Biochemist: What is the target, and where does the binder sit on it?

Structural biologist: It is a FeoA-like domain protein from Bacillota, of a family associated with ferrous iron transport. The binder, a nanobody, is modelled against a patch of strands flanked by helices and loops. All the structures and outcomes here are computed predictions, not measurements.

Biochemist: The target sequence is: MFGRRSRWRRGWGGGRRAARAGGARTVADLAPAEKAAVLGLAPAAPRDLNKLMALGVLPGAPLTLLQRSPSLVVQVGETVLALDEKIARTILVGPSLEG

The starting nanobody is: QVQLQESGGGLVQAGGSLRLSCAASGSNLNILMYGWYRQAPGKEREFVAGIINDTITDYADSVKGRFTISRDNAKNTVYLQMNSLKPEDTAVYYCAVRQGLRGRIALRDEEDYDYWGQGTQVTVSS

This is the structural model for those sequences.
Amino acid sequence: MFGRRSRWRRGWGGGRRAARAGGARTVADLAPAEKAAVLGLAPAAPRDLNKLMALGVLPGAPLTLLQRSPSLVVQVGETVLALDEKIARTILVGPSLEG
Amino acid sequence: QVQLQESGGGLVQAGGSLRLSCAASGSNLNILMYGWYRQAPGKEREFVAGIINDTITDYADSVKGRFTISRDNAKNTVYLQMNSLKPEDTAVYYCAVRQGLRGRIALRDEEDYDYWGQGTQVTVSS
């Protein structure tokens, strides 16, 4: 019976939904010079996904944001590529790989 | 529609230098990136150097340290400074441009360039 008066609203305080709803970062969230591992690709047009994978944008690949403005430019392995914001938000990344 | 005109090619002794220019003209010249490619007789066209935005550059391993790409946005012109030239640098040199940013654009991918120049011959004698 304890704590029910402050908790009888469902859906609050459980943290698990927060991680699912907004915990993942994308390339669009990186700071300049930040390096992170690619975690995966969110759903997108098949041509875009196939091109990204062919360029080495794959789970585990290290990715560095070289510039944010005027265009997002990243490096993955030896590949330098510019991304529009829609594509940048499809590339999921992990925590910063600084050291 | 964009037209590209390369200039600055010619005959030079090994160890010499040349500076190539490529001027873009036409409408809607918001250029995302420039590339330089070359094709020697009997070989496939290969990437030489590229520049995205103002400062992000990449070079083929065979030219690193000898070639420098730069751009002048006021003139819509890209340059390739070629130093310490070798006979192996003999080729027709092409400039290429990509306008605008749609999707994912790779600096070394020929298919990501919209327009190509006619080429300028560079010949390096021993």

Numbering runs sequentially along each chain, with no antibody scheme. Each step alters the best design so far, the template. The first swap is Asp54 to Pro in the binder's CDR2, where the aspartate has no stable contact with the target. How does it change affinity?

Structural biologist: It is predicted to raise it, and this becomes the template. Pro54 rests against the target's Pro70. The binder's Asn53 gives up its own contact with Pro70, and its hydrogen bond to the target's Gln67 now comes from its backbone. Proline probably adds a nonpolar contact while stiffening the loop.

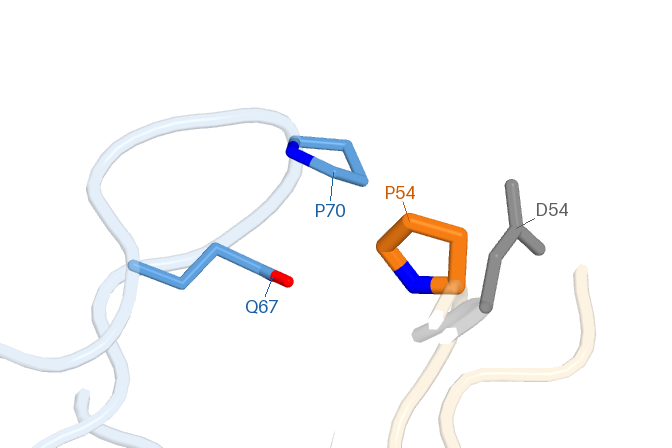
Asp54 to Pro, with the old side chain in gray, the new one in orange, and the target's Gln67 and Pro70 in blue. Dashes in these pictures mark polar contacts in a single prediction; only those that persist from model to model count as bonds in the text.

Biochemist: Next door, Thr55 only grazes the target's Gln67. Is Thr55 to Ile deleterious to binding?

Structural biologist: Yes, severely so in the prediction, and Thr55 stays. The variant has no reliable placement on the target. Such a faint contact doesn't explain the loss, though a small polar residue may suit the turn.

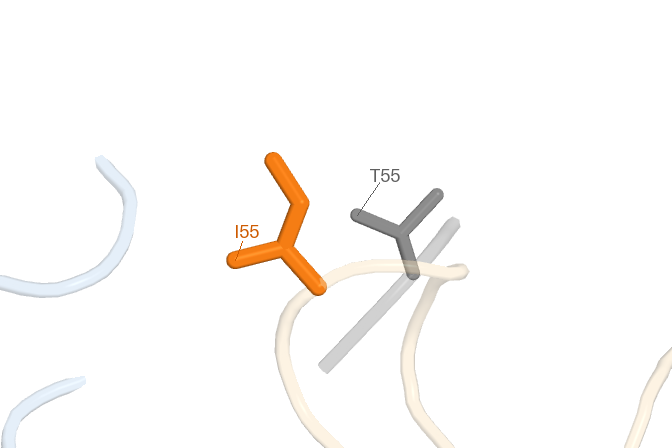
Thr55 to Ile, overlaid on the template's pose, with no target residue near enough to draw.

Biochemist: In CDR3, Asp112 lightly touches the target's Lys51. If Asp112 to Gln were the only difference from the template, would binding remain the same?

Structural biologist: No, predicted binding falls sharply, so the aspartate is kept. No trustworthy complex emerges. Asp112 forms a salt bridge with that lysine in the starting design, which suggests that its negative charge matters even when the contact looks slight.

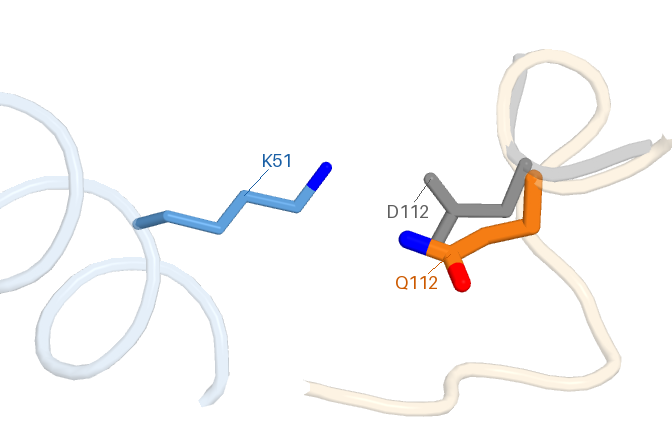
Asp112 to Gln, overlaid on the template's pose beside the target's Lys51.

Biochemist: Asn53 in CDR2 bonds to the target's Gln67 through its backbone. Is Asn53 to His likely to hurt the interaction?

Structural biologist: Yes, it is expected to hurt badly, and the template stands. The variant's position is uncertain. A backbone bond can still depend on the side chain, and a bulkier ring may distort the turn that presents it.

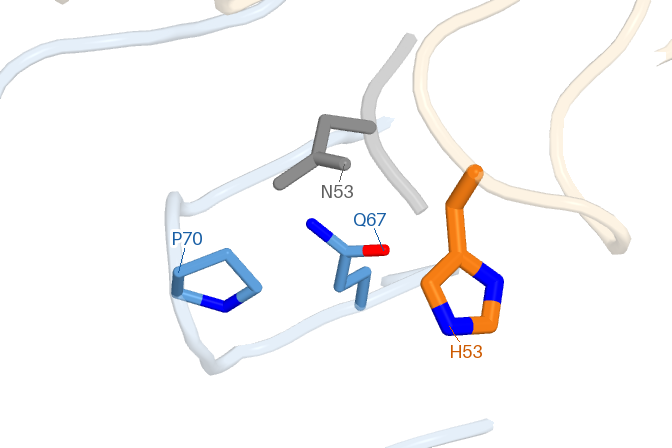
Asn53 to His, overlaid on the template's pose near the target's Gln67 and Pro70.

Biochemist: Ile52, also in CDR2, sits against the target's Val73. Say whether Ile52 to Phe raises binding.

Structural biologist: It doesn't; modelled binding drops steeply, and Ile52 remains. There is no dependable pose from which to read contacts. Both residues are hydrophobic, so the likely trouble is the size and shape of the ring against the target's strands.

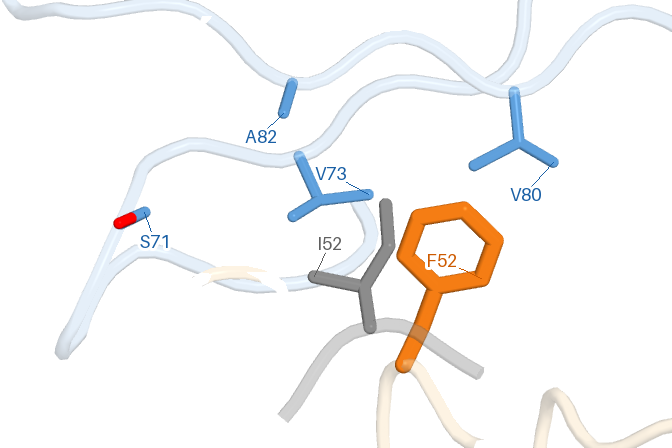
Ile52 to Phe, with the target's Ser71, Val73, Val80 and Ala82.

Biochemist: Leu101 in CDR3 lies across the target's Ala82, Leu83 and Asp84. Does Leu101 to Phe reduce binding?

Structural biologist: Yes, the predicted reduction is large, and the swap is dropped. The nanobody can't be placed with confidence. The ring may crowd the stretch where the CDR3 backbone pairs with the target.

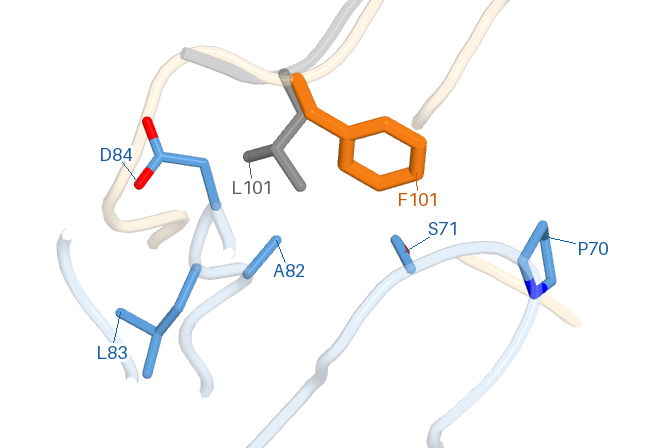
Leu101 to Phe, overlaid on the template's pose near the target's Ala82, Leu83 and Asp84.

Biochemist: Ile56 in CDR2 nestles against the target's Leu66, Gln67 and Val73. What does Ile56 to Arg do to affinity?

Structural biologist: It greatly lowers predicted affinity, so the template is unchanged. No convincing arrangement appears. A long, charged side chain is probably a poor substitute on this largely nonpolar patch.

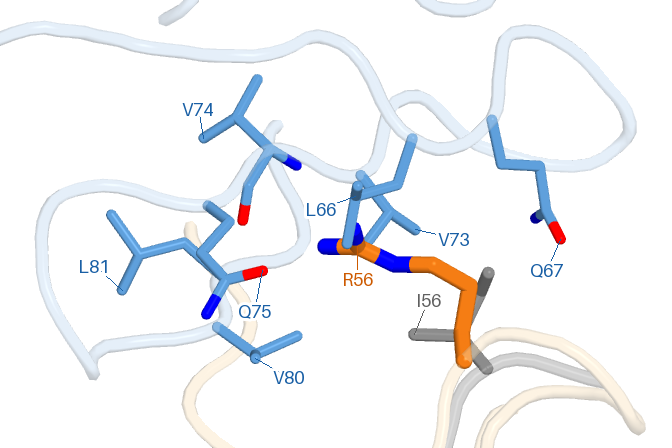
Ile56 to Arg, overlaid on the template's pose near the target's Leu66, Gln67, Val73 and Val80.

Biochemist: Back at Pro54, which meets the target's Pro70, is Pro54 to Leu harmful?

Structural biologist: Yes, it is computed to be very harmful, and proline stays. The binding geometry becomes uncertain. Since proline outperforms both aspartate and leucine, its advantage probably lies in its compact ring and constrained backbone more than in hydrophobicity alone.

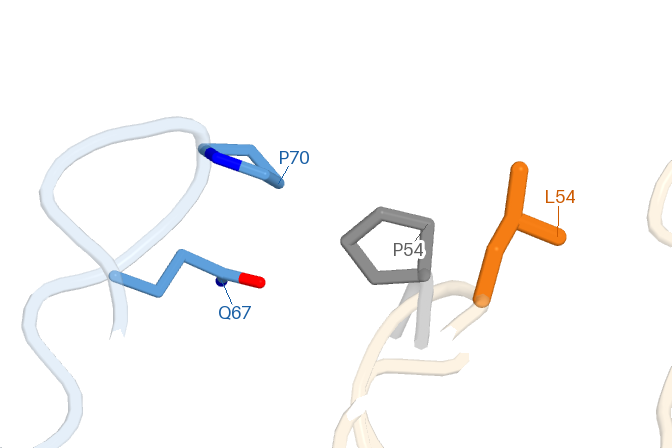
Pro54 to Leu, overlaid on the template's pose beside the target's Gln67 and Pro70.

Biochemist: Ile56 to Val keeps a branched hydrophobic residue at the position touching the target's Leu66, Gln67 and Val73. With only that difference, would binding stay the same?

Structural biologist: No, it is predicted to decrease greatly, so Ile56 is retained. This variant also lacks a credible pose, although valine is just one carbon smaller. With arginine failing too, the patch seems to need isoleucine's reach as well as its nonpolar character.

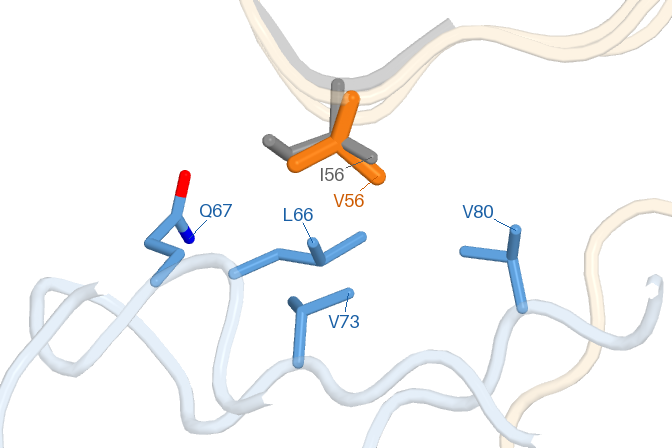
Ile56 to Val, overlaid on the template's pose near the target's Leu66, Gln67, Val73 and Val80.

Biochemist: Arg102 in CDR3 just brushes the target's Asp84. Is Arg102 to His likely to weaken the interaction?

Structural biologist: No, the modelled interaction stays about the same, and the template keeps arginine. Histidine brushes the same aspartate. Apparently the arginine's positive charge contributes little, despite the acid nearby.

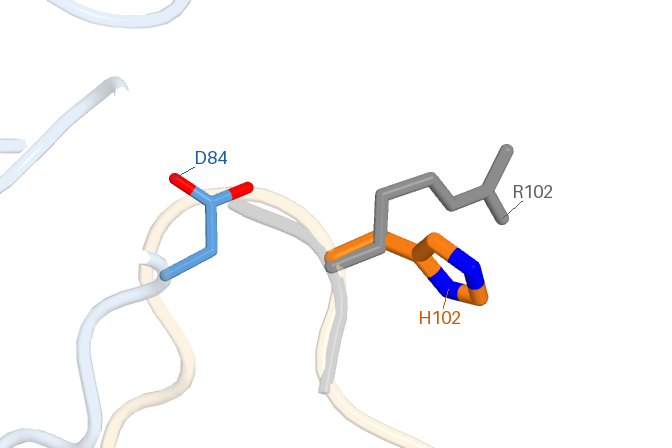
Arg102 to His, beside the target's Asp84.

Biochemist: Ile105 in CDR3 shares a backbone-to-backbone hydrogen bond with the target's Ala82. Tell me whether Ile105 to Val raises binding.

Structural biologist: It does in the prediction, and Val105 joins the template. The backbone bond persists, while the binder's Leu32 loses its contact with the target's Ala82. Those contacts don't explain the gain. Perhaps valine, which also favors an extended backbone, fits here with less crowding.

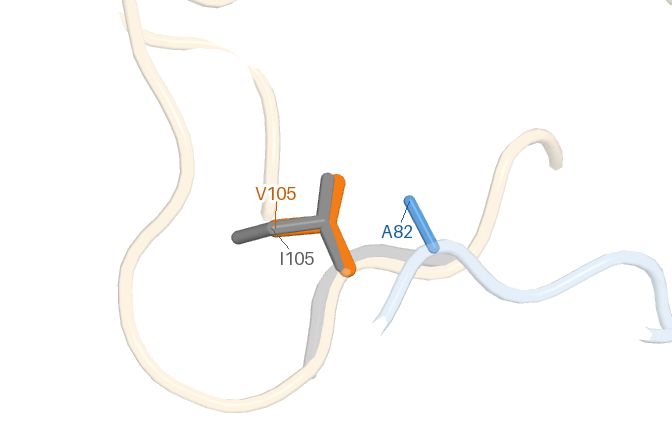
Ile105 to Val, beside the target's Ala82.

Biochemist: Its neighbor Arg104 lies against the target's Lys51 and Leu52, with its charge close to the lysine's. Does Arg104 to Ile reduce binding?

Structural biologist: No, it increases predicted binding and is carried forward. Ile104 contacts the target's Asp48, Lys51, Leu52, Leu83 and Ile87, and its backbone hydrogen-bonds to Lys51. The binder's Asp109 loses its salt bridge to that lysine. Filling a partly hydrophobic hollow and removing repulsion between positive charges probably outweigh the loss, though this swap can't separate the two effects.

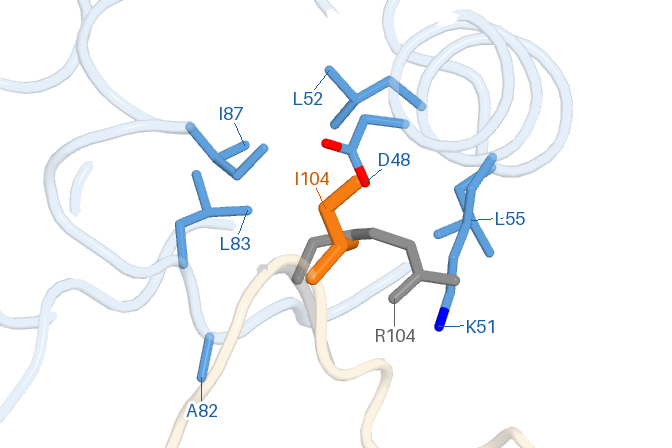
Arg104 to Ile, among the target's Asp48, Lys51, Leu52, Leu83 and Ile87.

Biochemist: Asp58 in CDR2 leans on the target's Val80. How does Asp58 to Ser affect affinity?

Structural biologist: Expected affinity is about unchanged, so Asp58 stays. Serine hardly reaches the valine, and a salt bridge appears between the binder's Arg108 and the target's Glu78. These changes may offset each other, or both may be minor.

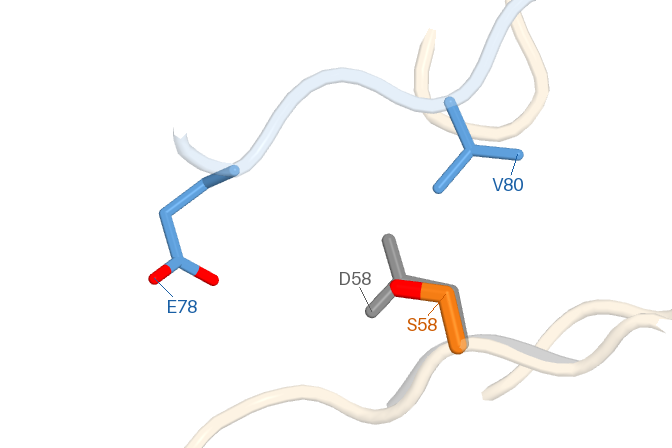
Asp58 to Ser, with the target's Glu78 and Val80.

Biochemist: Leu101 still spans the target's Ala82, Leu83 and Asp84. Is Leu101 to Val deleterious?

Structural biologist: No, it is predicted to be neutral, and the template keeps leucine. Valine holds on to the target's Ala82 and Leu83 but loses Asp84. Compared with the phenylalanine result, this suggests that the position accepts shrinking more readily than enlarging.

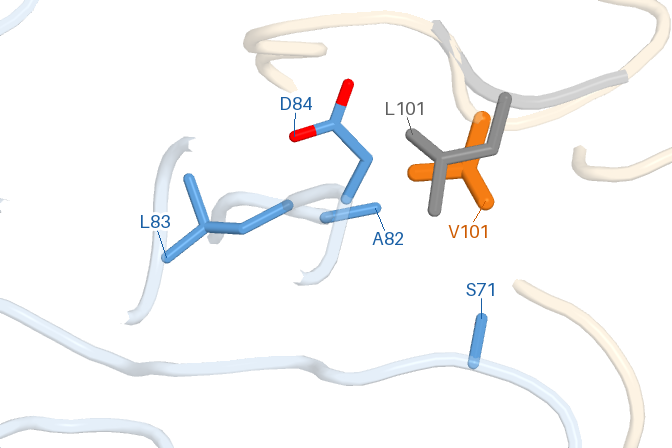
Leu101 to Val, with the target's Ser71, Ala82, Leu83 and Asp84.

Biochemist: Leu107 in CDR3 both presses against the target's Val80 and pairs with its backbone. If Leu107 to Pro were the only change, would binding remain the same?

Structural biologist: Yes, computed binding is roughly the same, and Leu107 stays. Proline keeps the packing, but the backbone bond goes, as might be expected without an amide hydrogen. Elsewhere, the binder's Ile52 and Ile56 gain contacts with the target's Ala82 and Val80, respectively, and the binder's Lys64 forms a salt bridge with the target's Glu78. These may compensate.

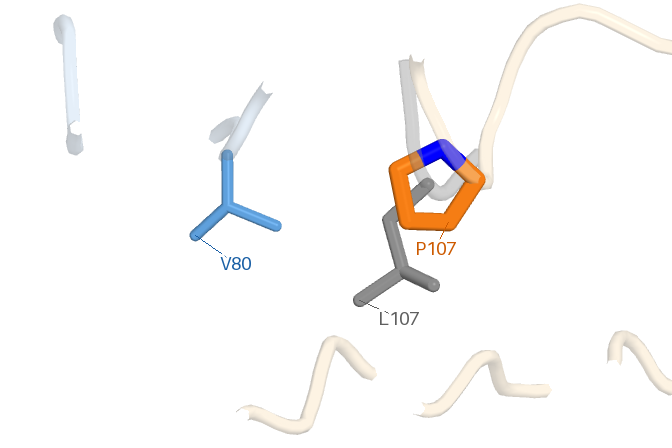
Leu107 to Pro, beside the target's Val80.

Biochemist: Returning to Ile52 and its contact with the target's Val73, is Ile52 to Trp likely to hurt?

Structural biologist: Yes, predicted binding is far weaker, so isoleucine remains. Tryptophan reaches the target's Val73, Val80, Leu81 and Ala82, but the binder's Leu107 loses its packing against Val80. Together with phenylalanine at this position, it suggests that aromatic bulk disturbs the surrounding fit, even when it touches more of the target.

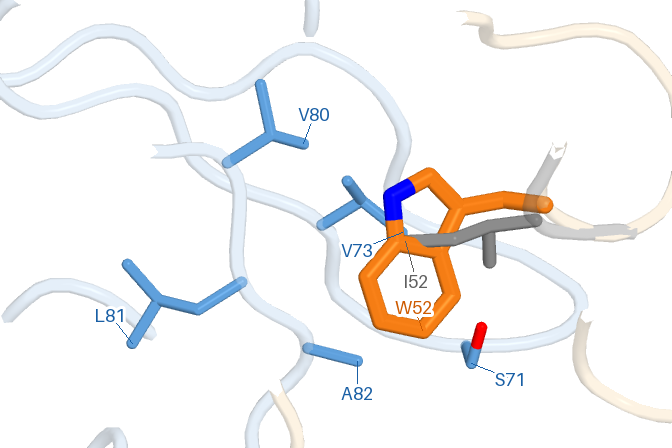
Ile52 to Trp, with the target's Val73, Val80, Leu81 and Ala82.

Biochemist: Ala106 in CDR3 touches Leu55 on a target helix. Say whether Ala106 to Pro strengthens binding.

Structural biologist: It doesn't; modelled binding is flat, and alanine is kept. Proline retains the target's Leu55 and adds Lys51. The loop seems to accommodate the ring without gaining much from the extra contact.

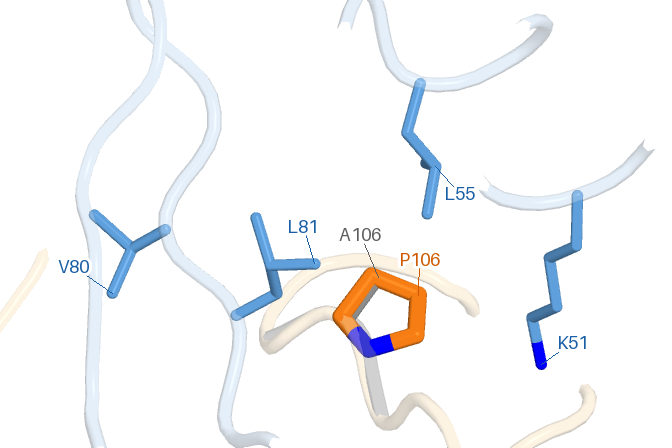
Ala106 to Pro, with the target's Lys51, Leu55, Val80 and Leu81.

Biochemist: Leu101 to Ser puts a small polar residue where leucine covers the target's Ala82, Leu83 and Asp84. Does that reduce binding?

Structural biologist: No, predicted binding holds, and the template stays as it is. Serine only skims the target's Ser71, Leu83 and Asp84, while the binder's Leu32 regains contact with the target's Ala82. With valine and serine tolerated and phenylalanine not, avoiding bulk seems more important here than hydrophobic packing, although the phenylalanine result comes from an earlier template.

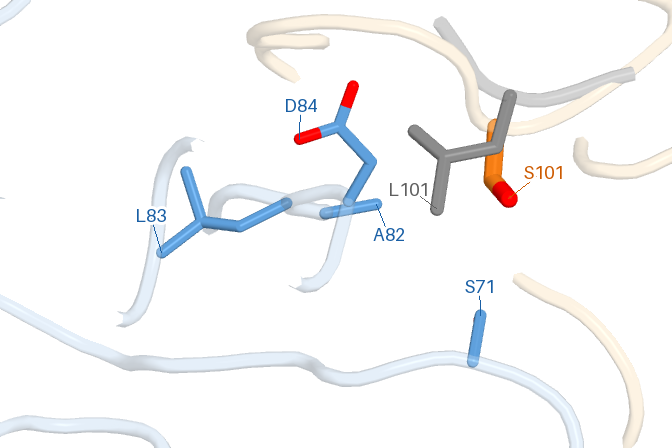
Leu101 to Ser, with the target's Ser71, Ala82, Leu83 and Asp84.

Biochemist: Which design comes out best overall?

Structural biologist: The one carrying Asp54 to Pro, Ile105 to Val and Arg104 to Ile. It is predicted to bind far better than the starting nanobody, and its interface is modelled with confidence.

Its sequence is: QVQLQESGGGLVQAGGSLRLSCAASGSNLNILMYGWYRQAPGKEREFVAGIINPTITDYADSVKGRFTISRDNAKNTVYLQMNSLKPEDTAVYYCAVRQGLRGIVALRDEEDYDYWGQGTQVTVSS

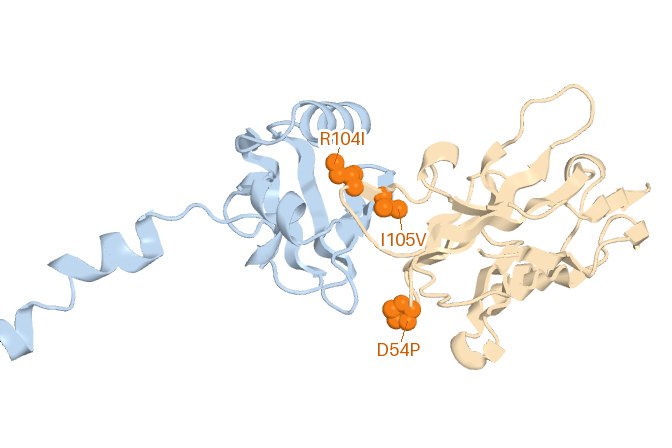
The whole final complex, with the target in pale blue, the binder in pale orange, and the side chains that differ from the start as orange spheres.

Biochemist: So what does this target want from a binder?

Structural biologist: The predictions favor a CDR3 that pairs with the target backbone to backbone, through the binder's Gly103, Val105 and Leu107 opposite the target's Asp84, Ala82 and Val80, though the last of those bonds seems dispensable. They prefer valine to isoleucine at binder position 105. At 104 they prefer isoleucine to arginine, facing the target's Leu52, Leu83 and Ile87. The target's Lys51 appears best served by an acid at binder position 112, which forms a salt bridge with it in the final design.

In CDR2, they favor closely fitted aliphatic side chains, with Ile52 and Ile56 around the target's Val73, and Pro54 against its Pro70, flanked by the binder's Asn53 and Thr55. Binder positions 58, 102, 106 and 107 each tolerate the one alternative tried, and 101 accepts smaller residues.

The predictions argue against aromatic rings at binder positions 52, 53 and 101, leucine at 54, isoleucine at 55, a shorter or positively charged side chain at 56, and removing the negative charge at 112.